# Two Helices Against an Acidic Loop: Redesigning a Minibinder for a DUF6892 Protein

The target is a DUF6892 domain-containing protein from Eubacteriales. The binder is a 70-residue minibinder that places two helices against it. Every structure, contact and outcome here is computed, not measured, so any talk of better or worse binding is a prediction.

Target sequence: MQYQDKSGMFADYNFKLVVINGILDKQPSFEASLEKMKKRYVEPYEWYKNDEIIPEMAEFFAELTLTEEDLAQCTHLVFDGGSDIYFLLKPDWDGELEIFDVRSLAGVERLRNLRSVDWTSMCEPALLAPLRDSGIEVKD

Starting design: SELEAEIAFLEFLIETRGKRIGELQEEIADLKRSRKDAAALERRYNRVLGATLHTIAEQMKKVAEAARRQ

In silico complex, binder last:
């Protein structure tokens, strides 16, 4: 992955996407900004362009600083190829490439209310072992 | 018509993504018989399946919307 989290909260940009996905429907602090970005860059996206991520969307998420309230609302994470977040960066995403695969959960300690994780893909399952060891329910 | 165009695109997605899912399932079965990198391929299959289910669901919403506009 060529993008980095510029907020300094997470070591892995792709993990930051998983975290953001977990709060998209919880009225996050960035909701209005995200809606403006979606209308400008996601809605006009033409399918069958090559395998490019929308750079403006990727940078928006890279620069995003999640508030303490945002992080507190993240009680559940989903590691799945069909998560809404990926289609905000690449509307014709088909799951073939590993461009969104997560390689580090560093920063997960910021999610003080995290209680469960669903896993089907998007990382090696061994990556989740420390979460199980800390008492988080991992459904695989 | 718009409805017909959206239905045709849905049929295209089902055919192409369905063929790809079938190919990955067969490849997983072959690798499990050979005891090689089956786990990595199975994760790819699950990733493709997840993305496919999302895409089909979104296209079905578009078909429903187009039908309401007919």
């Amino acid at each position: 992955m060529q993008y980095q989290d510029k907020s300094g909260m997470f070591a892995d940009y792709n993990f930051k996407l998983v975290v953001i996905n977990g709060i998209l429907d919880k009225q996050p602090s960035f909701e209005a900004s995200l809606e403006k970005m979606k209308k400008r860059y996601v809605e006009p996206y033409e399918w069958y362009k090559n395998d490019e991520i929308i750079p403006e969307m990727a940078e928006f998420f890279a620069e995003l600083t999640l508030t303490e309230e945002d992080l507190a609302q993240c009680t559940h994470l989903v590691f799945d190829g069909g998560s809404d977040i990926y289609f905000l960066l690449k509307p014709d995403w088909d799951g073939e490439l590993e461009i969104f695969d997560v390689r580090s959960l560093a920063g997960v300690e910021r999610l003080r209310n995290l209680r469960s994780v669903d896993w089907t893909s998007m990382c090696e399952p061994a990556l989740l072992a420390p979460l199980r060891d800390s008492g988080i329910e991992v459904k695989d | 018509s718009e409805l017909e165009a959206e239905i045709a695109f849905l049929e295209f997605l089902i055919e192409t993504r369905g063929k790809r899912i079938g190919e990955l399932q067969e490849e997983i079965a072959d690798l499990k018989r050979s005891r090689k990198d089956a786990a990595a391929l199975e994760r790819r299959y699950n990733r493709v399946l997840g993305a496919t289910l999302h895409t089909i669901a979104e296209q079905m919403k578009k078909v429903a919307e187009a039908a309401r506009r007919q």

The surface under the binder is built mostly from loops, and it is rich in acids: Asp94, Glu96, Glu98 and Asp101 sit close to the aromatic residues Trp47, Trp93 and Trp119. Helix 1 of the binder lays Phe9 on the target's Trp47 and pairs Arg20 with Glu96. Helix 2 does more of the work. Its Arg44 also pairs with Glu96, and its Arg47 reaches into the loop from Trp93 to Asp101. Ala51 rests on Trp93 and Asp94, while His54 bonds to Asp84 and to the backbone of Gly82. Each mutant below is compared with the working design, meaning the best one so far.

## 1. Ala51Gln

What happens when a small residue in the middle of helix 2 becomes a longer, polar one? The binder's Ala51 sits against the target's Trp93 and Asp94, and Ala51Gln asks that spot to hold much more side chain. The change is predicted to be deleterious, so the working design stays as it is. Gln51 has no reliably modelled position, so its contacts can't be read. Size is a likely reason: there may be little spare room here.

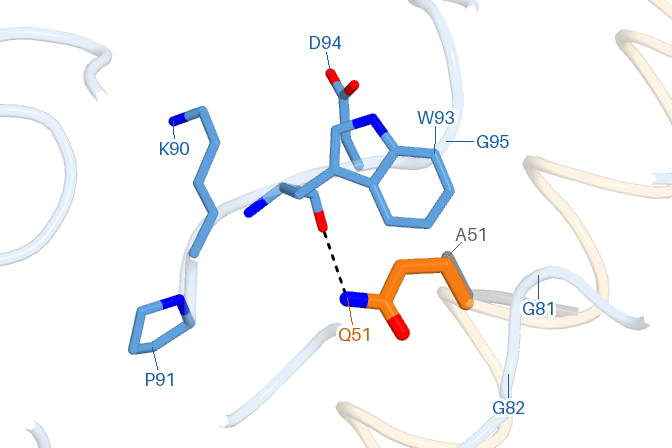
Ala51Gln beside the target's Trp93 and Asp94, with the old side chain in gray, the new one in orange and the target's residues in blue. These views use one predicted model apiece and draw its polar contacts as dashes; only those that persist from model to model count as bonds in the text.

## 2. Arg44Lys

Does it matter which positive residue faces Glu96? The binder's Arg44 forms a salt bridge with the target's Glu96 and hydrogen-bonds to its backbone. Arg44Lys keeps the charge but changes the group that carries it. The prediction is neutral, and the change is not carried forward. Lys44 keeps the salt bridge and lies against Glu96, but the backbone bond goes, as does one from the binder's Arg47 to the same residue. The retained charge probably covers for those losses.

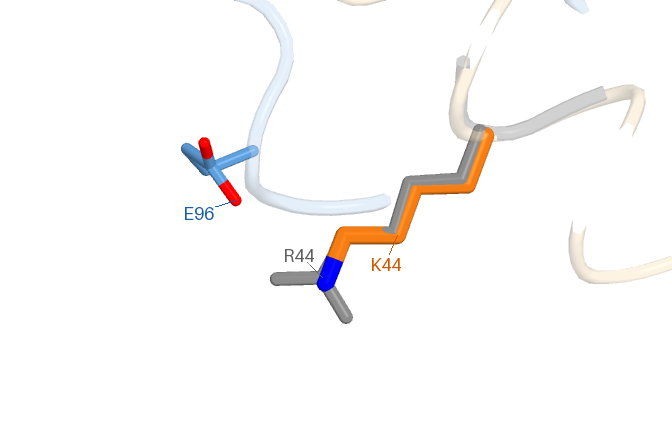
Arg44Lys facing the target's Glu96.

## 3. Ala51Thr

Would a more modest enlargement suit position 51? Ala51Thr adds only a little bulk and a hydroxyl where the binder's Ala51 meets the target's Trp93 and Asp94. The result is a predicted loss, and Ala51 stays. Thr51, too, lacks a dependable modelled position. The simplest inference is again one of size, with even a small addition being unwelcome.

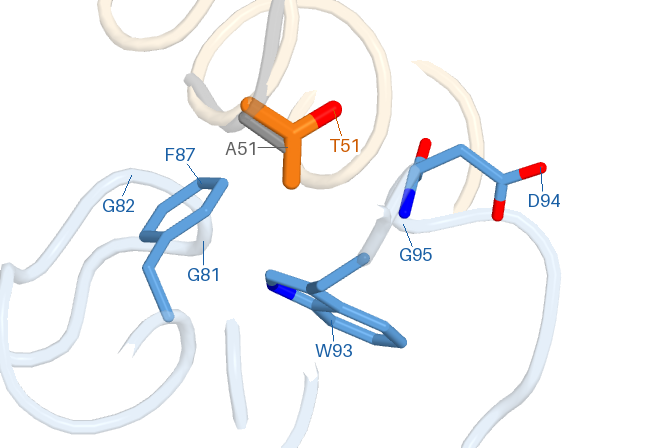
Ala51Thr near the target's Trp93, Asp94 and Gly95.

## 4. Phe9Tyr

Can the aromatic residue on helix 1 take on a hydroxyl? The binder's Phe9 lies against the target's Trp47, and Phe9Tyr keeps the ring while making its tip polar. This mutant is predicted to be beneficial and becomes the working design. Its contacts don't explain why. Tyr9 holds no lasting contact with the target, and the binder also loses Arg20's salt bridge with Glu96, Arg44's bond to the Glu96 backbone and Thr55's contact with Trp47.

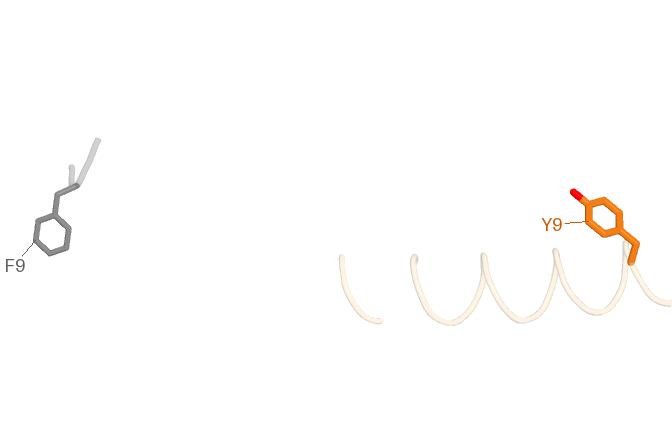
Phe9Tyr, with the old binder laid onto the new pose; no target residue is close enough to be drawn.

## 5. Asn46Leu and His54Asn

What if two polar positions on helix 2 change together? The binder's Asn46 hydrogen-bonds to the backbone of the target's Thr120. His54 bonds to Asp84 and to the backbone of Gly82, and also touches Phe87. Asn46Leu removes the polarity; His54Asn keeps it on a smaller side chain. Together they bring a predicted loss, and the working design is unchanged. Leu46 still touches Thr120 but can't replace the hydrogen bond, while Asn54 keeps both of its bonds and loses only its packing against Asp84. The lost bond at 46 may matter, though the pair can't be separated.

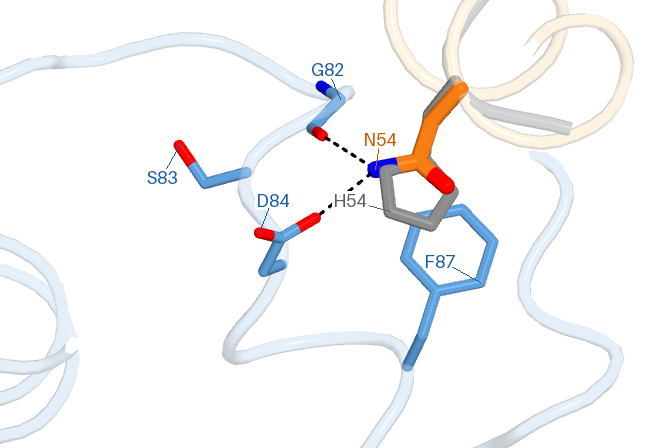
His54Asn near the target's Gly82, Asp84 and Phe87.

## 6. Arg44Asp and Val48Ser

Can the Glu96 side of helix 2 tolerate an acid? The binder's Arg44 has a salt bridge with the target's Glu96, and Val48 rests on Gly95 and Glu96. Arg44Asp reverses the charge, and Val48Ser swaps a greasy side chain for a small polar one. Surprisingly, the double mutant is predicted to be neutral, and it is set aside. Asp44 ends up near Glu98, a like charge, while Ser48 gains a hydrogen bond to the backbone of Gly95. That new bond may offset the poor charge match, but with both changes made at once this remains a guess.

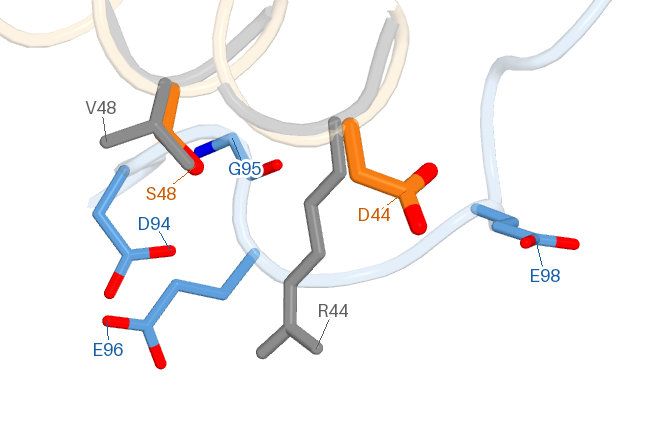
Arg44Asp and Val48Ser near the target's Gly95, Glu96 and Glu98.

## 7. Arg47Glu and Ala51Ile

How much depends on the charge at position 47? The binder's Arg47 touches the target's Trp93, Gly95, Glu98 and Met122, bonds to the backbone of Gly95, Glu96 and Leu97, and forms a salt bridge with Asp101. Arg47Glu reverses that charge, while Ala51Ile adds bulk beside Asp94. The pair is predicted to be strongly deleterious, and neither change is kept. Neither new side chain has a trustworthy position. An acid facing Asp101 and Glu98 should be repelled, which probably contributes, but the share due to Ile51 is unknown.

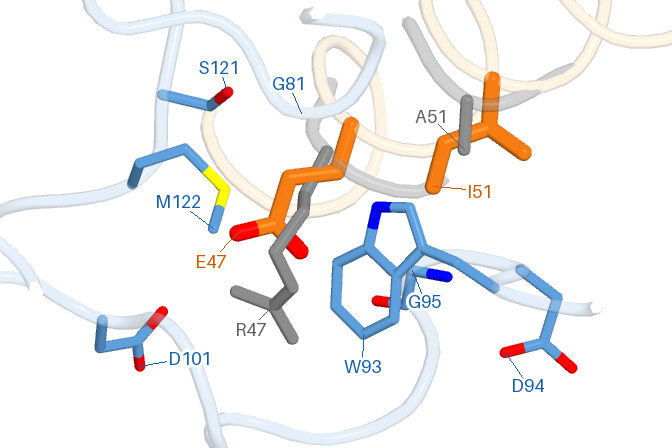
Arg47Glu and Ala51Ile near the target's Trp93, Asp94 and Asp101.

## 8. Val48Tyr

Would a large aromatic residue make more of position 48? The binder's Val48 sits on the target's Gly95 and Glu96, and Val48Tyr offers a much bigger surface. The change brings a predicted loss, so Val48 remains. The binder's Tyr48 reaches Asp94 and Glu96 but gives up Gly95, even as Arg20 regains its salt bridge with Glu96. A ring this size may simply be too bulky to sit close to Gly95.

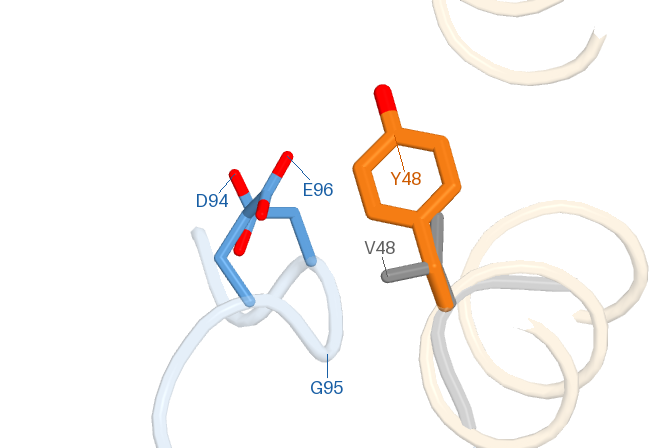
Val48Tyr near the target's Asp94, Gly95 and Glu96.

## 9. Gly50Tyr and His54Asn

Is there room for a ring at position 50? The binder's Gly50 only grazes the target's Asp80, Gly81 and Gly82. Gly50Tyr puts a bulky side chain there, while His54Asn returns in new company, again replacing the residue that bonds to Asp84 and the Gly82 backbone. The prediction is a large loss, and the working design holds. Neither new residue can be placed with confidence. Crowding by Tyr50 is a reasonable suspicion, but His54Asn has yet to be tested alone.

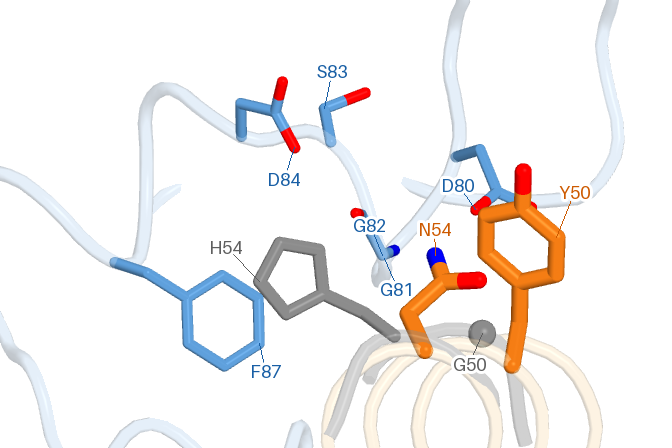
Gly50Tyr and His54Asn near the target's Gly81, Gly82 and Asp84, with the variant laid onto the earlier design's pose.

## 10. Arg47Asn

What if Arg47 is replaced by something short and neutral, with nothing else altered? Arg47Asn puts at risk the binder's contacts with the target's Trp93 and Met122, its bonds to the loop backbone and its salt bridge with Asp101. This single change is predicted to be strongly deleterious and is dropped. Asn47 has no dependable position. The likely problem is reach: the side chain is too short to span the contacts that Arg47 makes.

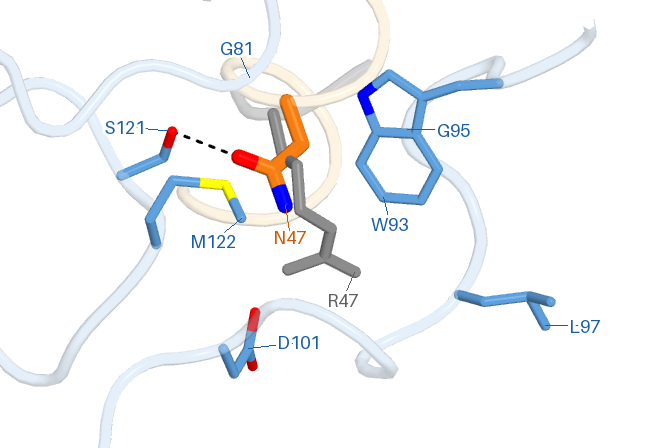
Arg47Asn near the target's Trp93, Gly95, Asp101 and Met122.

## 11. Glu26Arg

Could extra positive charge help from a distance, given so many acids on the target? The binder's Glu26, on helix 1, has no stable contact with the target, and Glu26Arg reverses its charge. The mutant is predicted to be deleterious, and Glu26 is retained. Arg26 makes no stable contact either, so the interface offers no explanation.

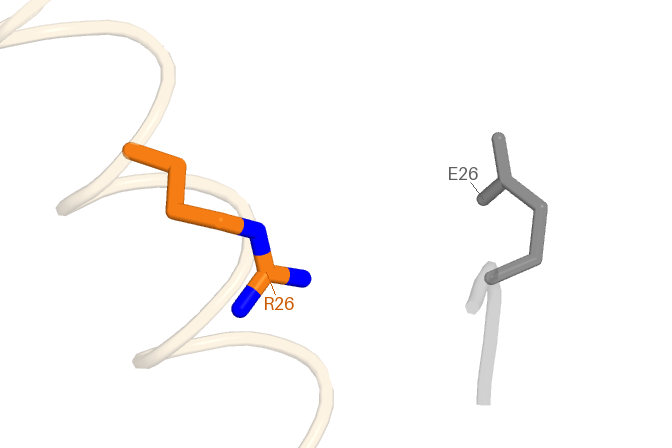
Glu26Arg, with the old binder laid onto the new pose; no target residue is close enough to be drawn.

## 12. Ala51Lys

Might a positive charge succeed at position 51, next to an acid? The binder's Ala51 rests on the target's Asp94, and Ala51Lys brings a long, charged side chain to it. The outcome is a large predicted loss, and Ala51 survives again. Lys51 has no clear modelled position. Opposite charge evidently doesn't rescue the change, which fits the idea that bulk is the difficulty.

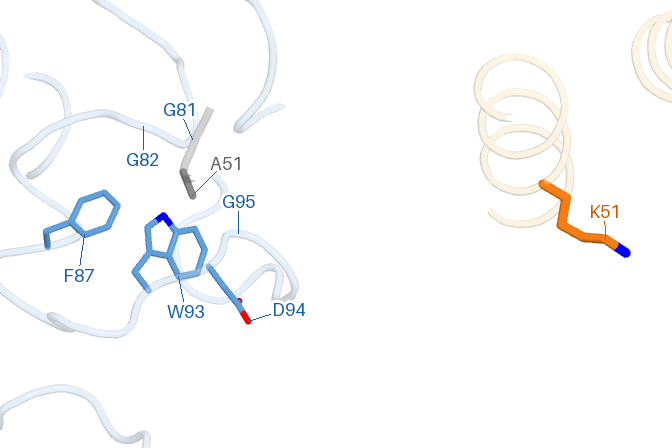
Ala51Lys near the target's Trp93 and Asp94, with the variant laid onto the earlier design's pose.

## 13. Leu24Tyr and Asn46Arg

Can both helices gain at their edges? The binder's Leu24, on helix 1, has no stable contact with the target, and Asn46, on helix 2, bonds to the backbone of Thr120. Leu24Tyr introduces a ring with a hydroxyl; Asn46Arg brings length and positive charge. Together they are predicted to be strongly beneficial, and both enter the working design. Tyr24 now hydrogen-bonds to Glu96 and lies against it, while Arg46 packs against Thr120. Elsewhere, Tyr9 meets Trp47, Arg17 meets Asp94 and Arg20 regains its salt bridge with Glu96, although His54 loses its bond to the Gly82 backbone. The new contacts with Glu96 are a plausible source of the gain, but the two changes can't be credited separately.

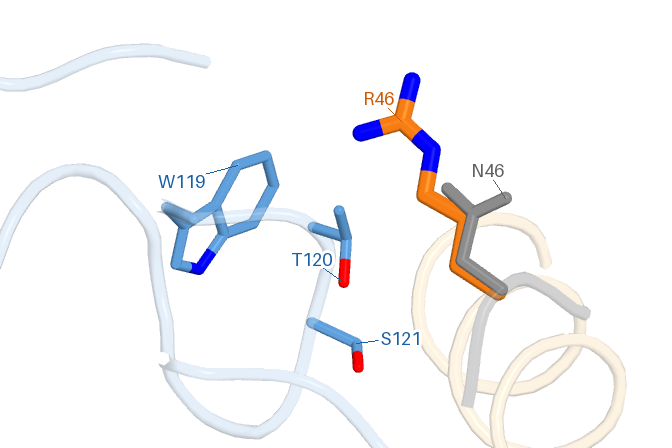
Asn46Arg near the target's Trp119, Thr120 and Ser121.

## 14. Arg44Lys

Does Arg44Lys behave the same way in the new working design? The binder's Arg44 again has both its salt bridge with the target's Glu96 and its bond to that residue's backbone. This time the change is predicted to be strongly deleterious, and Arg44 stays. Lys44 keeps the salt bridge but not the backbone bond, and the binder's Arg43 loses a salt bridge with Glu124. Those losses point the right way, yet they don't fully explain why a swap that was neutral before now costs so much.

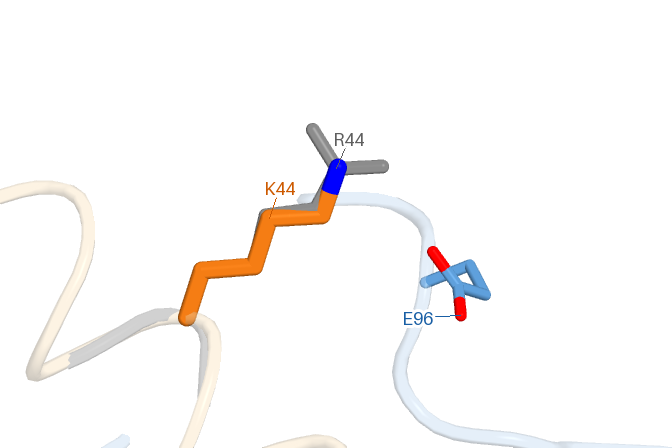
Arg44Lys facing the target's Glu96 in the newer working design.

## 15. Tyr9Phe

What happens if position 9 goes back to its original residue? The binder's Tyr9 now lies against the target's Trp47, and Tyr9Phe removes the hydroxyl while leaving the ring. The change brings a predicted gain and is carried forward. Phe9 keeps the contact with Trp47. Arg46 gains a bond to the Thr120 backbone, Ala51 touches Trp93, and His54 recovers its bond to the Gly82 backbone. A purely nonpolar ring may suit Trp47 better here, but Tyr was favored earlier, so the preference depends on the rest of the design.

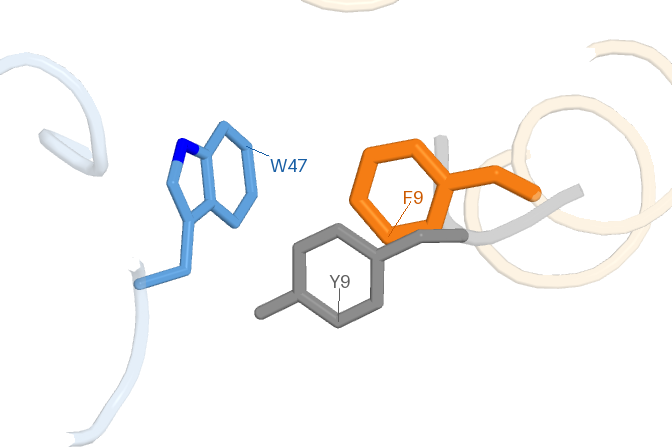
Tyr9Phe against the target's Trp47.

## 16. Ala51Gln

Does the improved design have room for Gln51? The binder's Ala51 lies on the target's Trp93 and Asp94, as it did at the start, and Ala51Gln is tried once more. It is predicted to be strongly deleterious, leaving the working design intact. Now Gln51 is clearly placed, touching Phe87, Trp93, Asp94 and Gly95 and bonding to the Trp93 backbone. Meanwhile, Arg20 loses packing against Glu96 and His54 against Asp84. The larger side chain may gain its own contacts by disturbing its neighbors'.

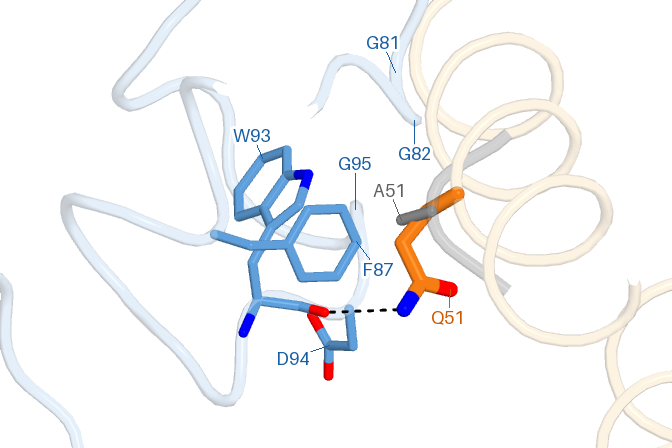
Ala51Gln near the target's Phe87, Trp93, Asp94 and Gly95.

## 17. Arg20His and Arg44Met

What if both arginines facing Glu96 are replaced? The binder's Arg20 and Arg44 each form a salt bridge with this target residue, and Arg44 also bonds to its backbone. Arg20His shortens one side chain; Arg44Met removes the charge from the other. The double mutant shows a large predicted loss and goes no further. His20 scarcely reaches Glu96, and Met44 touches it without a salt bridge. Arg43 also leaves Trp119 and Pro125, and Arg46 leaves Thr120. Losing both charge pairs is a likely cause, though the two changes can't be weighed separately.

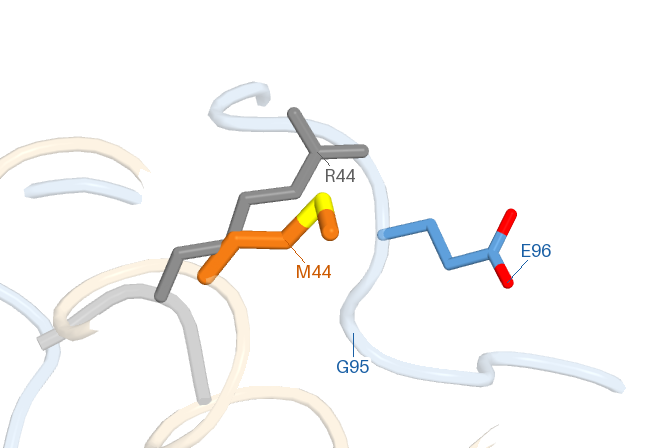
Arg44Met near the target's Gly95 and Glu96.

## 18. Arg47Tyr

Could an aromatic residue stand in for Arg47? The binder's Arg47 still bonds along the target's loop backbone and pairs with Asp101, and Arg47Tyr replaces that long, charged chain with a ring. The change is predicted to be strongly deleterious and is rejected. Tyr47 isn't idle: it bonds to Asp101 and the Met122 backbone, and packs on Gly95 and Ser121. Arg44 even picks up a salt bridge with Glu98. But the contact with Trp93 and the bonds to the loop backbone are gone, and Arg43 leaves Trp119 and Pro125. A bulky ring probably can't follow the path that Arg47 takes.

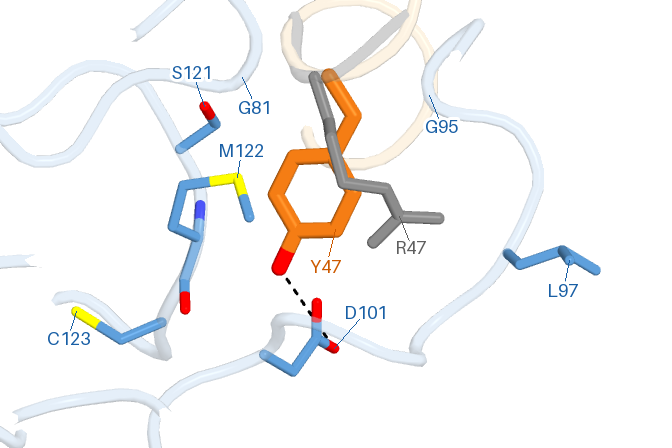
Arg47Tyr near the target's Gly95, Asp101, Ser121 and Met122.

## 19. Arg47Gln

Is the charge at position 47 essential, or is a fairly long polar chain enough? Arg47Gln gives up the binder's salt bridge with the target's Asp101 but keeps the ability to hydrogen-bond. The prediction is neutral, so Arg47 is kept. Gln47 still touches Trp93, Gly95 and Met122 and still bonds to the backbone of Gly95 and Leu97, while Arg44 moves its salt bridge from Glu96 to Glu98. Keeping part of the backbone bonding may make up for the lost charge.

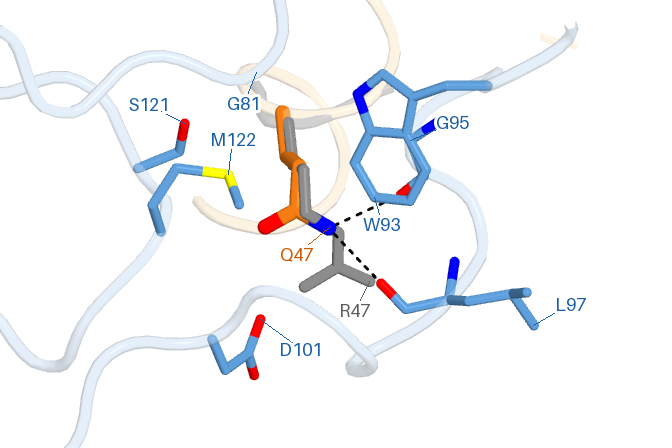
Arg47Gln near the target's Trp93, Gly95, Leu97 and Asp101.

## The design that comes out ahead

The overall best is the mutant from the fifteenth round, with a large predicted gain over the start. It differs from the starting design only by Leu24Tyr and Asn46Arg, since position 9 has returned to Phe.

Final design: SELEAEIAFLEFLIETRGKRIGEYQEEIADLKRSRKDAAALERRYRRVLGATLHTIAEQMKKVAEAARRQ

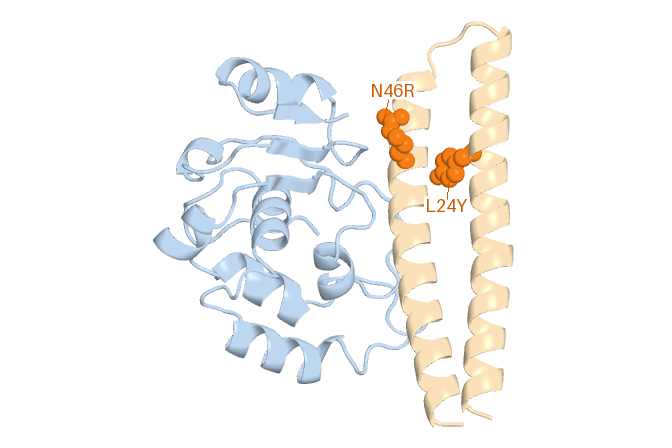
The whole final complex, with the target in pale blue, the binder in pale orange and the side chains that differ from the start shown as orange spheres.

## What this target wants from a binder

The predictions favor a binder that answers the acidic loop with well-placed positive and polar side chains. Position 47 is central. It needs reach and hydrogen bonding to the loop backbone: Arg and Gln come out level, while Asn and Tyr cost a great deal, and Glu fails in a pair. Near Glu96, Arg20 and Arg44 are the safer choices. Lys44 is harmless in one design and costly in another, and the neutral result for Asp44 alongside Ser48 warns against treating the charge as an absolute rule.

Position 51 should stay small. Thr, Gln and Lys are all predicted to hurt on their own, even when Gln makes extra contacts, and Ile fails in a pair. Val48 is better than Tyr, while Ser remains open because it was only tried with Asp44. Gly50 and His54 are best left alone, though their replacements were never tested singly.

At the edges, Tyr24 against Glu96 and Arg46 against Thr120 are favored as a pair. Position 9 wants an aromatic ring for Trp47, with Phe preferred in the final setting. Two cautions remain: more contacts don't guarantee a better prediction, and positive charge away from the interface, as with Arg26, isn't a free gain.